The target is the Co-chaperone DjlA N-terminal domain-containing protein from Lentisphaerota.

Target sequence: MQPFDAQRFYGEISLAVTAFFSLNDKESLLIVGDLLGCLAEEADVLAQHADTPATARYQLAYDNLATVAKKLQINELLAMLNRLAKCDSPAHTGERKRVINEILKQLDAARALHSF

Starting nanobody binder, numbered sequentially: QVQLQESGGGLVQAGGSLRLSCAASGSVSIILITDWDRQAPGKQRELVATIANNGKTRYADSVKGRFTISRDNAKNTVYLQMNSLKPEDTAVYYCNALVLSEPRPFVVYWGQGTQVTVSS

The predicted pose of the binder on its target:
């Protein structure tokens, strides 16, 4: 597992948008911003429900994140989501919260880079 | 809202062909990626084929060379041409699409599924 690198993560997301869509530069920037926002919203839901991963609210947020990450081939996010999927019992609550926090930190850092 | 409607499934002999359709309807939206997935009884759902807004396609190894995904933008319809069908292709086939729309972009919509049965 490579160490956290906000520029690599942001670059992967930006590349996903340009690799799959016929968009001009301005459209690409807007879409990347929207994508980061949507991912952050779902990750916030995971954090809000981290003590109760069996709830429908948590599972829907996880499924939304995983589906978008799979379709756009955002590999670093997929890797973190795969780790999170293994944290499905009360014994894993500490690790679950750590992984969710890492997802949030990477998304926040990418959004900061996007604003420049 | 976007609605996806699959059609074209049915019963076919091994070696035969079928063409599945996934027609999108509803509010003005940009469809960014459309996938065909399949699920056989007792198995996990698997990705079969992908077509992106820019025309880029990808296929599962098990269907490469036999299946072709394509899109007709005028009809908002994605097709899966399935040739040289095998009994192991028997499954419910689902289309699903990543859509950019308002007020919430990046929503995934799913079709209801269409049954494909390949007999020996």
């Amino acid at each position: 597992m490579q160490p956290f690198d906000a520029q690599r993560f942001y670059g992967e997301i930006s590349l996903a948008v340009t690799a799959f869509f016929s968009l001009n530069d301005k459209e690409s920037l807007l879409i990347v911003g929207d994508l980061l926002g949507c991912l952050a919203e779902e990750a916030d839901v995971l954090a809000q429900h981290a003590d109760t991963p069996a709830t429908a609210r948590y599972q829907l947020a996880y499924d939304n994140l995983a589906t978008v990450a799979k379709k756009l081939q955002i590999n670093e996010l997929l890797a973190m989501l795969n780790r999170l999927a293994k944290c499905d019992s009360p014994a894993h609550t500490g690790e679950r919260k750590r992984v969710i926090n890492e997802i949030l930190k990477q998304l926040d850092a990418a959004r900061a880079l996007h604003s420049f | 809202q976007v609605q996806l409607q699959e059609s074209g499934g049915g019963l076919v002999q091994a070696g035969g062909s079928l063409r599945l359709s996934c027609a999108a309807s509803g509010s003005v939206s940009i469809i960014l990626i459309t996938d065909w997935d399949r699920q056989a009884p007792g198995k996990q759902r698997e990705l079969v084929a992908t077509i992106a807004n820019n025309g880029k396609t990808r296929y599962a190894d098990s269907v490469k060379g036999r299946f072709t995904i394509s899109r007709d933008n005028a009809k908002n319809t994605v097709y899966l041409q399935m040739n040289s069908l095998k009994p192991e292709d028997t499954a419910v086939y689902y289309c699903n699409a990543l859509v950019l729309s308002e007020p919430r972009p990046f929503v995934v919509y799913w079709g209801q599924g269409t049954q494909v049965t390949v007999s020996s």

Every structure here, and every gain, loss or lack of change in binding, is computed rather than measured.

## Mutant 1

Carrying Ile33 to Trp and Asp35 to Trp in CDR1, the nanobody is predicted to bind more weakly than the starting design. Ile33 rests against target Phe20 and Lys71, and Asp35 forms a salt bridge with that lysine. The mutant cannot be placed reliably, but two bulky rings may crowd this patch, and neither replaces the charge.

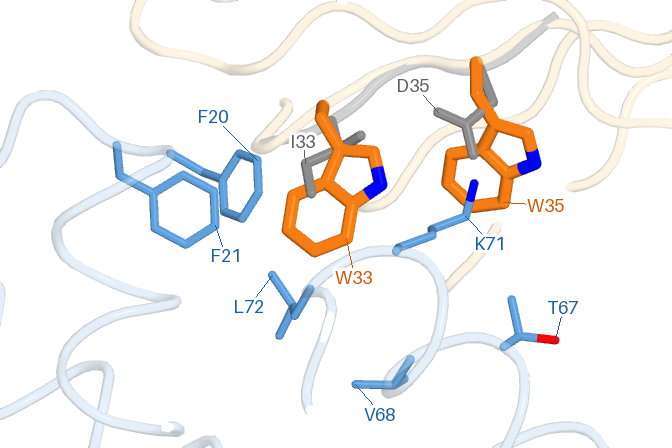
Ile33 to Trp and Asp35 to Trp are overlaid on the earlier pose, with old side chains gray, new ones orange and target residues, including Phe20 and Lys71, blue. These views use one predicted model apiece and draw its polar contacts as dashes; some don't hold up in repeat predictions, and the text doesn't count them.

## Mutant 2

If Asn96 to Asp and Phe106 to Tyr are introduced into CDR3, binding is expected to weaken. Asn96 hydrogen-bonds to target Lys71, while Phe106 lies on target Ile31, Asp34, Leu35 and Cys38. The new contacts are uncertain, though tyrosine's hydroxyl may suit that largely nonpolar helix face poorly.

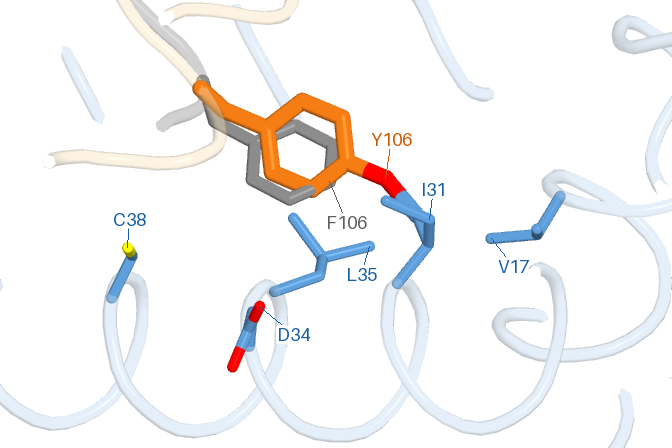
Phe106 to Tyr is shown with target Ile31, Asp34, Leu35 and Cys38.

## Mutant 3

Once Leu32 to Pro, Asn54 to Leu, Asn96 to Gly and Val108 to Thr are introduced, the nanobody becomes a weaker binder in the prediction. The original residues touch target Phe21, Phe20, Lys71 and Thr67, respectively. No dependable pose emerges. One possible cost lies in CDR2, where leucine cannot reproduce Asn54's side-chain hydrogen bond to the backbone of target Ala19.

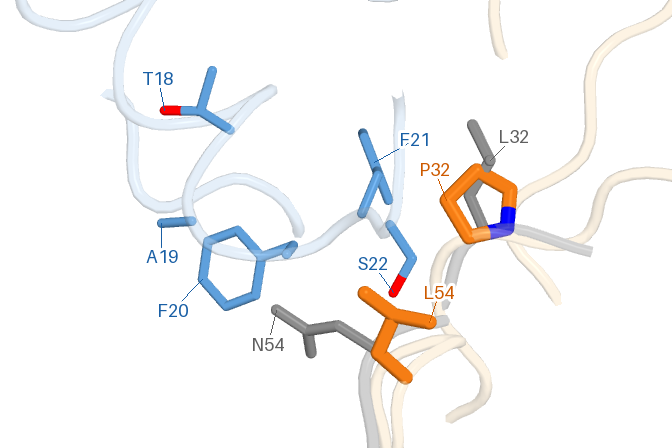
Asn54 to Leu and Leu32 to Pro are overlaid on the earlier pose near target Ala19, Phe20 and Phe21.

## Mutant 4

By the model's reckoning, the mutant with Leu98 to Phe and Arg104 to Ser binds more weakly than the starting design. In CDR3, Leu98 touches target Lys71 and Leu72, and Arg104 pairs with target Glu41 and Glu42. The new arrangement is unresolved, so added bulk, lost charge or both could be responsible.

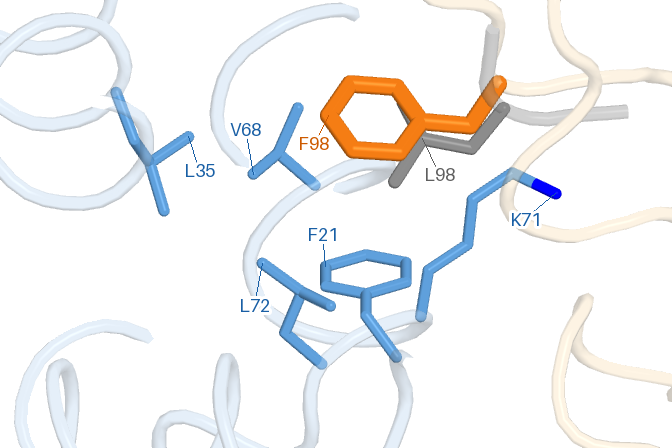
Leu98 to Phe is shown with target Val68, Lys71 and Leu72.

## Mutant 5

If we introduce Leu100 to Arg and Phe106 to Ile in CDR3, we see much tighter predicted binding. Arg100 keeps the contact with target Ile31 and adds a salt bridge to neighboring Asp34, plausibly because its nonpolar stem and charged tip suit that pair. Ile106 covers the same target residues as the larger phenylalanine.

Elsewhere, binder Val108 and Trp110 reach target Asn64, and binder Asn96 adds a backbone hydrogen bond with target Lys71, while binder Pro105 leaves target Asp34 and Cys38. Neither substitution can be credited alone, and both carry forward in the best design so far.

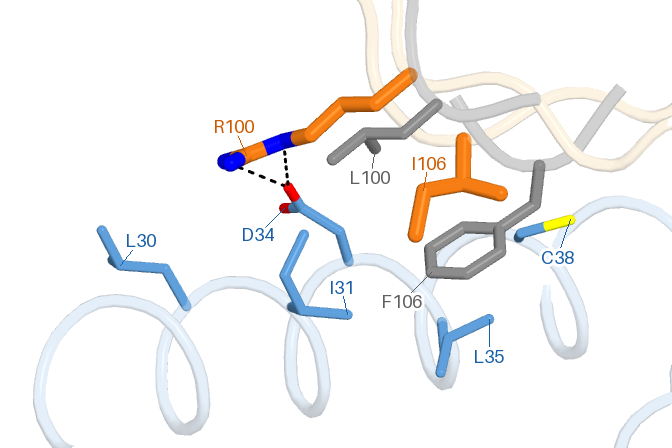
Leu100 to Arg and Phe106 to Ile are shown with target Ile31, Asp34, Leu35 and Cys38.

## Mutant 6

Carrying Asn53 to Glu, Lys56 to His, Asn96 to Thr and Arg100 to Asn, the nanobody is predicted to bind far more weakly than the best design so far. In CDR2, Asn53 and Lys56 hydrogen-bond to the target backbone at Ser22 and Ala19, while Asn96 and Arg100 hold target Lys71 and Asp34. The mutant's pose is unclear, but several polar links are probably disturbed together.

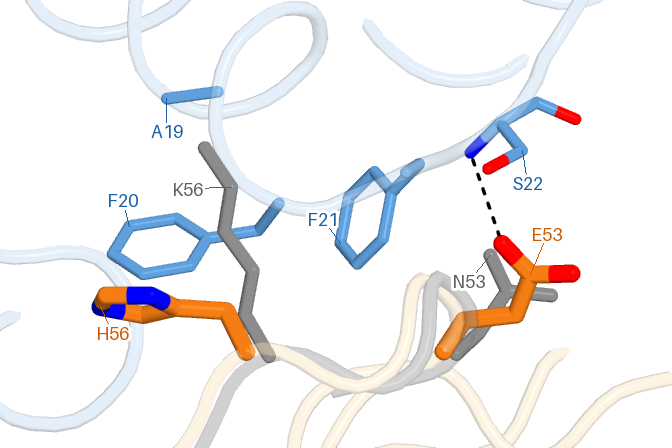
Asn53 to Glu and Lys56 to His are shown with target Ala19 through Ser22.

## Mutant 7

If Arg100 to Lys and Pro105 to Phe are introduced, binding is expected to weaken. Lysine preserves the contacts with target Ile31 and Asp34, and position 105 only grazes the target before and after. Binder Leu98 gains target Leu72, but binder Ile106 loses target Cys38, and binder Val108 and Trp110 lose target Asn64. Replacing the rigid proline may reshape CDR3, though the lysine could also contribute.

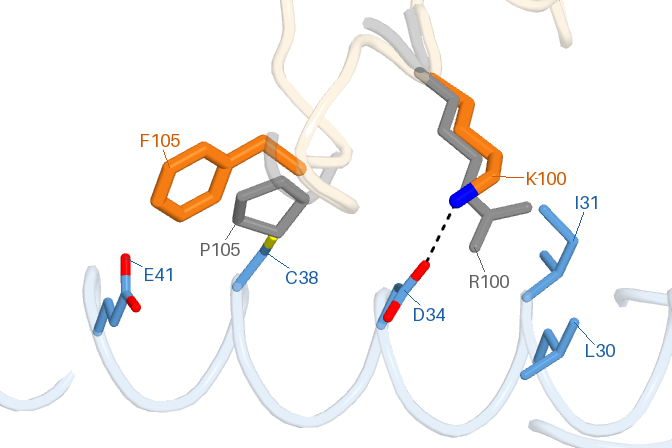
Arg100 to Lys and Pro105 to Phe are shown with target Ile31, Asp34, Cys38 and Glu41.

## Mutant 8

Once Ile30 to Arg and Asn53 to Leu are introduced, the nanobody becomes a tighter binder in the model. In CDR1, Ile30 has no lasting partner, whereas arginine forms a salt bridge with target Glu27. Leu53 stays on target Phe21 and trades a hydrogen bond to the target backbone for nonpolar contact with target Leu23.

Binder Arg45 and Asn54 also gain links to target Asp63 and Ser22, while binder Asn96 loses its backbone hydrogen bond. Either substitution may drive the gain, and both carry forward.

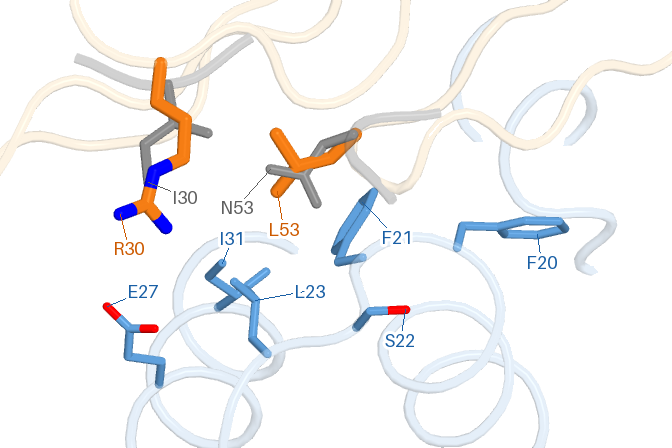
Ile30 to Arg and Asn53 to Leu are shown with target Phe21, Leu23 and Glu27.

## Mutant 9

By the model's reckoning, the mutant with Ile33 to Val and Glu102 to Thr binds about as well as the best design so far. Valine keeps target Phe21 and Lys71 and exchanges Leu72 for Phe20, while binder position 102 has no regular partner either way. New framework contacts with target Lys70 and Lys71 may offset losses at binder Leu53 and Asn54. Neither substitution is kept.

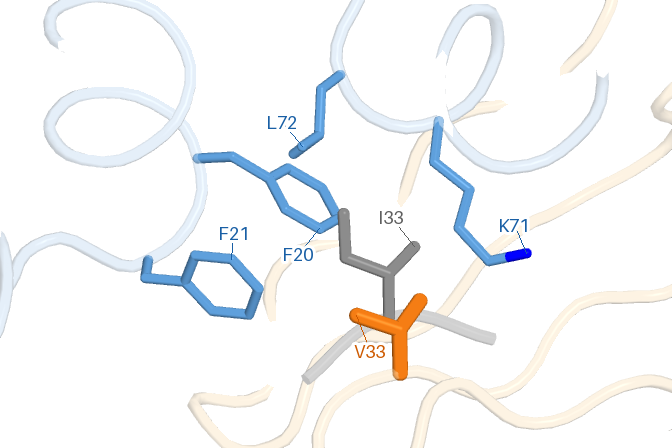
Ile33 to Val is shown with target Phe20, Phe21, Lys71 and Leu72.

## Mutant 10

If we introduce Ile33 to Met, Asp35 to Gln, Leu53 to Phe and Val108 to His, we see much looser predicted binding. Glutamine lacks the charge that pairs Asp35 with target Lys71. The other substitutions put longer or bulkier side chains where branched ones meet target Phe21, Leu23 and Thr67. Without a trustworthy pose, both explanations remain inferences.

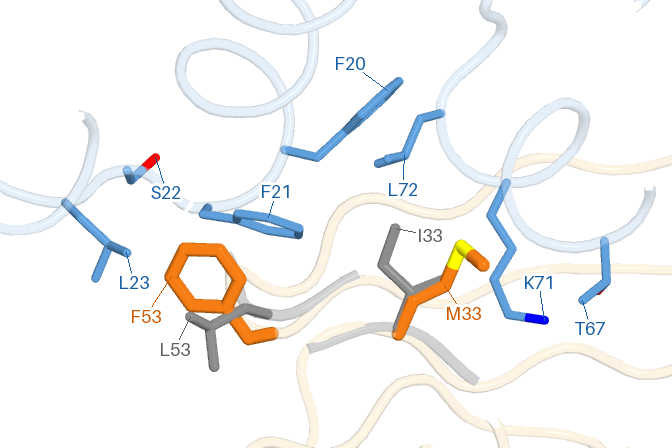
Leu53 to Phe and Ile33 to Met are overlaid on the earlier pose near target Phe21, Leu23 and Lys71.

## Mutant 11

Carrying Ile33 to Val, Arg58 to Gln, Leu98 to Val and Arg100 to Phe, the nanobody is predicted to bind far more weakly than the best design so far. Ile33, Arg58 and Leu98 all touch target Lys71, and Arg100 pairs with target Asp34. The new contacts cannot be assigned. Since Val33 is tolerated in mutant 9, suspicion falls on the other three substitutions, two of which remove a positive charge.

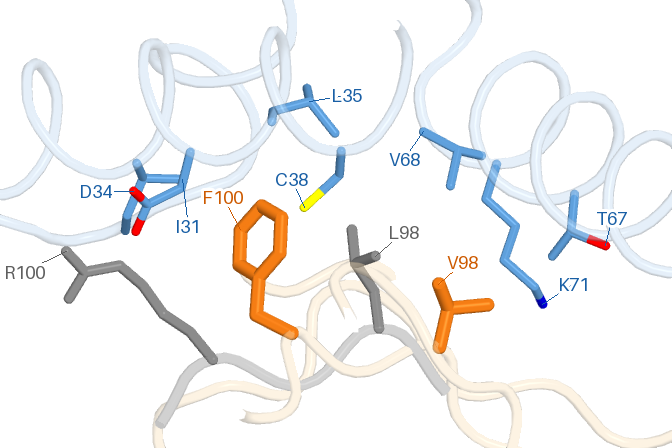
Arg100 to Phe and Leu98 to Val are shown with target Ile31, Asp34, Leu35 and Lys71.

## Mutant 12

If Arg30 to Ser, Asp35 to Glu, Asn54 to Gln and Ile106 to Tyr are introduced, binding is expected to weaken sharply. The model settles on no clear pose. Serine cannot form the salt bridge to target Glu27, and tyrosine adds bulk near target Leu35. The other two substitutions conserve chemistry, but their extra length may misalign bonds to target Lys71 and the Ala19 to Ser22 stretch.

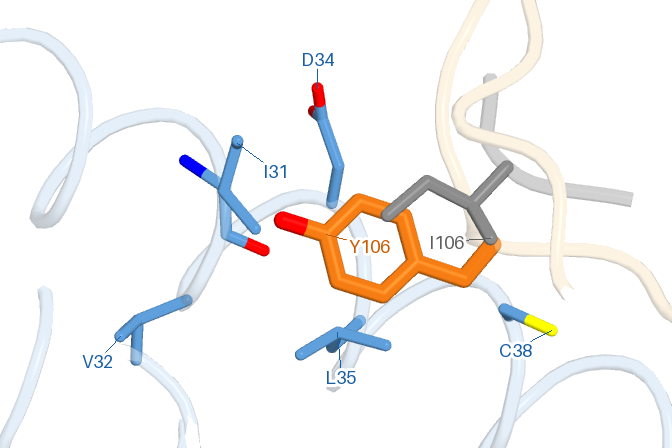
Ile106 to Tyr is overlaid on the earlier pose near target Asp34, Leu35 and Cys38.

## Mutant 13

Once Asp35 to Lys, Leu53 to Ile, Asn96 to Asp and Ala97 to Asp are introduced, the nanobody becomes a far weaker binder in the prediction. Target Lys71 is held by binder Asp35 and Asn96 and brushed by Ala97, while binder Leu53 lies on target Phe21 and Leu23. The new geometry is uncertain, but binder Lys35 may repel the target lysine despite the two new aspartates.

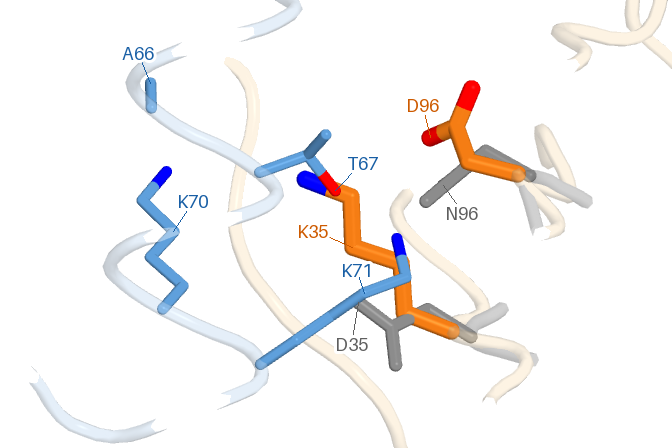
Asp35 to Lys and Asn96 to Asp are overlaid on the earlier pose near target Thr67 and Lys71.

## Mutant 14

By the model's reckoning, the mutant with Ile31 to Leu, Val99 to Ile, Pro103 to Glu and Val107 to Lys binds more strongly than the best design so far. None of these CDR1 and CDR3 positions touches the target consistently beforehand, and afterward only Lys107 brushes target Cys38. Binder Arg45 even loses its salt bridge, and binder Arg58 its hydrogen bonds to the target backbone. The contacts do not explain the gain, but all four substitutions are kept.

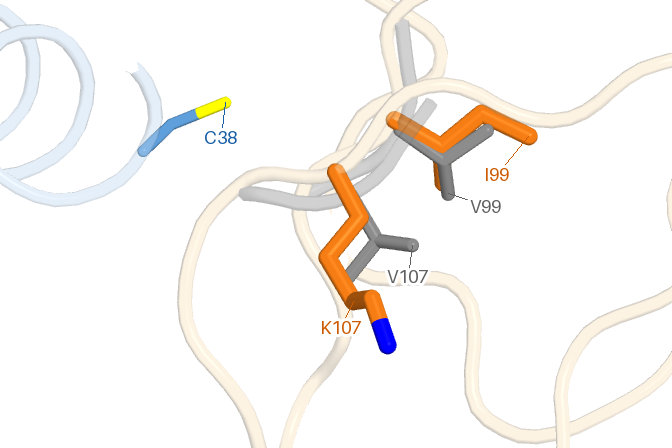
Val107 to Lys and Val99 to Ile are shown with target Cys38.

## Mutant 15

If we introduce Asp35 to Ile and Arg100 to Gln, we see much looser computed binding. The original residues form salt bridges with target Lys71 and Asp34. Although no reliable pose is available, losing both charge pairs is the likely cause, and their separate costs remain unknown.

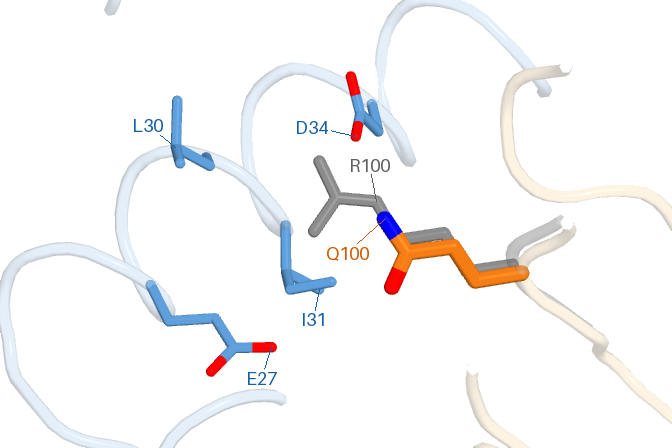
Arg100 to Gln is overlaid on the earlier pose near target Ile31 and Asp34.

## Mutant 16

Carrying Leu32 to Phe and Val108 to Ser, the nanobody is predicted to bind far more weakly than the best design so far. Leu32 sits against target Phe21, and Val108 against target Asn64 and Thr67. The mutant's placement is in doubt, but phenylalanine may be too large for the first site, or serine too small and polar for the second.

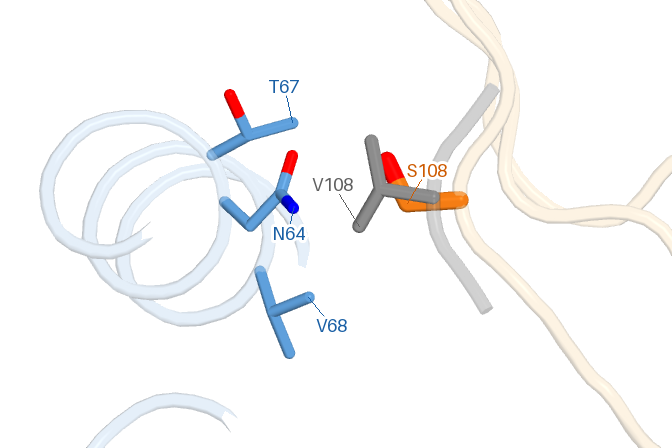
Val108 to Ser is shown with target Asn64, Thr67 and Val68.

## What this target wants

The best design overall is mutant 14, which also inherits the substitutions of mutants 5 and 8. It is predicted to bind far better than the start, with a confidently modelled interface.

Its sequence is: QVQLQESGGGLVQAGGSLRLSCAASGSVSRLLITDWDRQAPGKQRELVATIALNGKTRYADSVKGRFTISRDNAKNTVYLQMNSLKPEDTAVYYCNALIRSEERPIKVYWGQGTQVTVSS

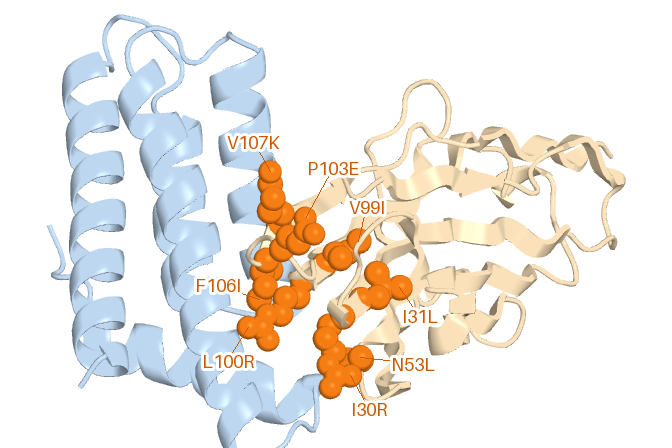
The whole complex shows the target in pale blue, the binder in pale orange and side chains that differ from the start as orange spheres.

The predictions favor complementary charges: binder Asp35 against target Lys71, Arg100 against target Asp34, and Arg30 against target Glu27. They also favor short hydrogen-bonding side chains, with binder Asn54 along target Ala19 to Ser22 and binder Asn96 beside target Lys71.

Around these links, they favor branched nonpolar side chains. Binder Leu32, Ile33 and Leu53 gather on target Phe21, and binder Leu98 and Ile106 meet target Leu35. Binder Val108, joined by framework Trp110, covers target Asn64 and Thr67.

The predictions disfavor mutants that neutralize, reverse or lengthen binder Asp35, remove the charge at 100, or replace Asn54 or Asn96. The same holds for aromatic rings at binder positions 32, 33, 53, 98 and 106, and for polar residues at 108. Because every mutant combines substitutions, each single-position preference is an inference.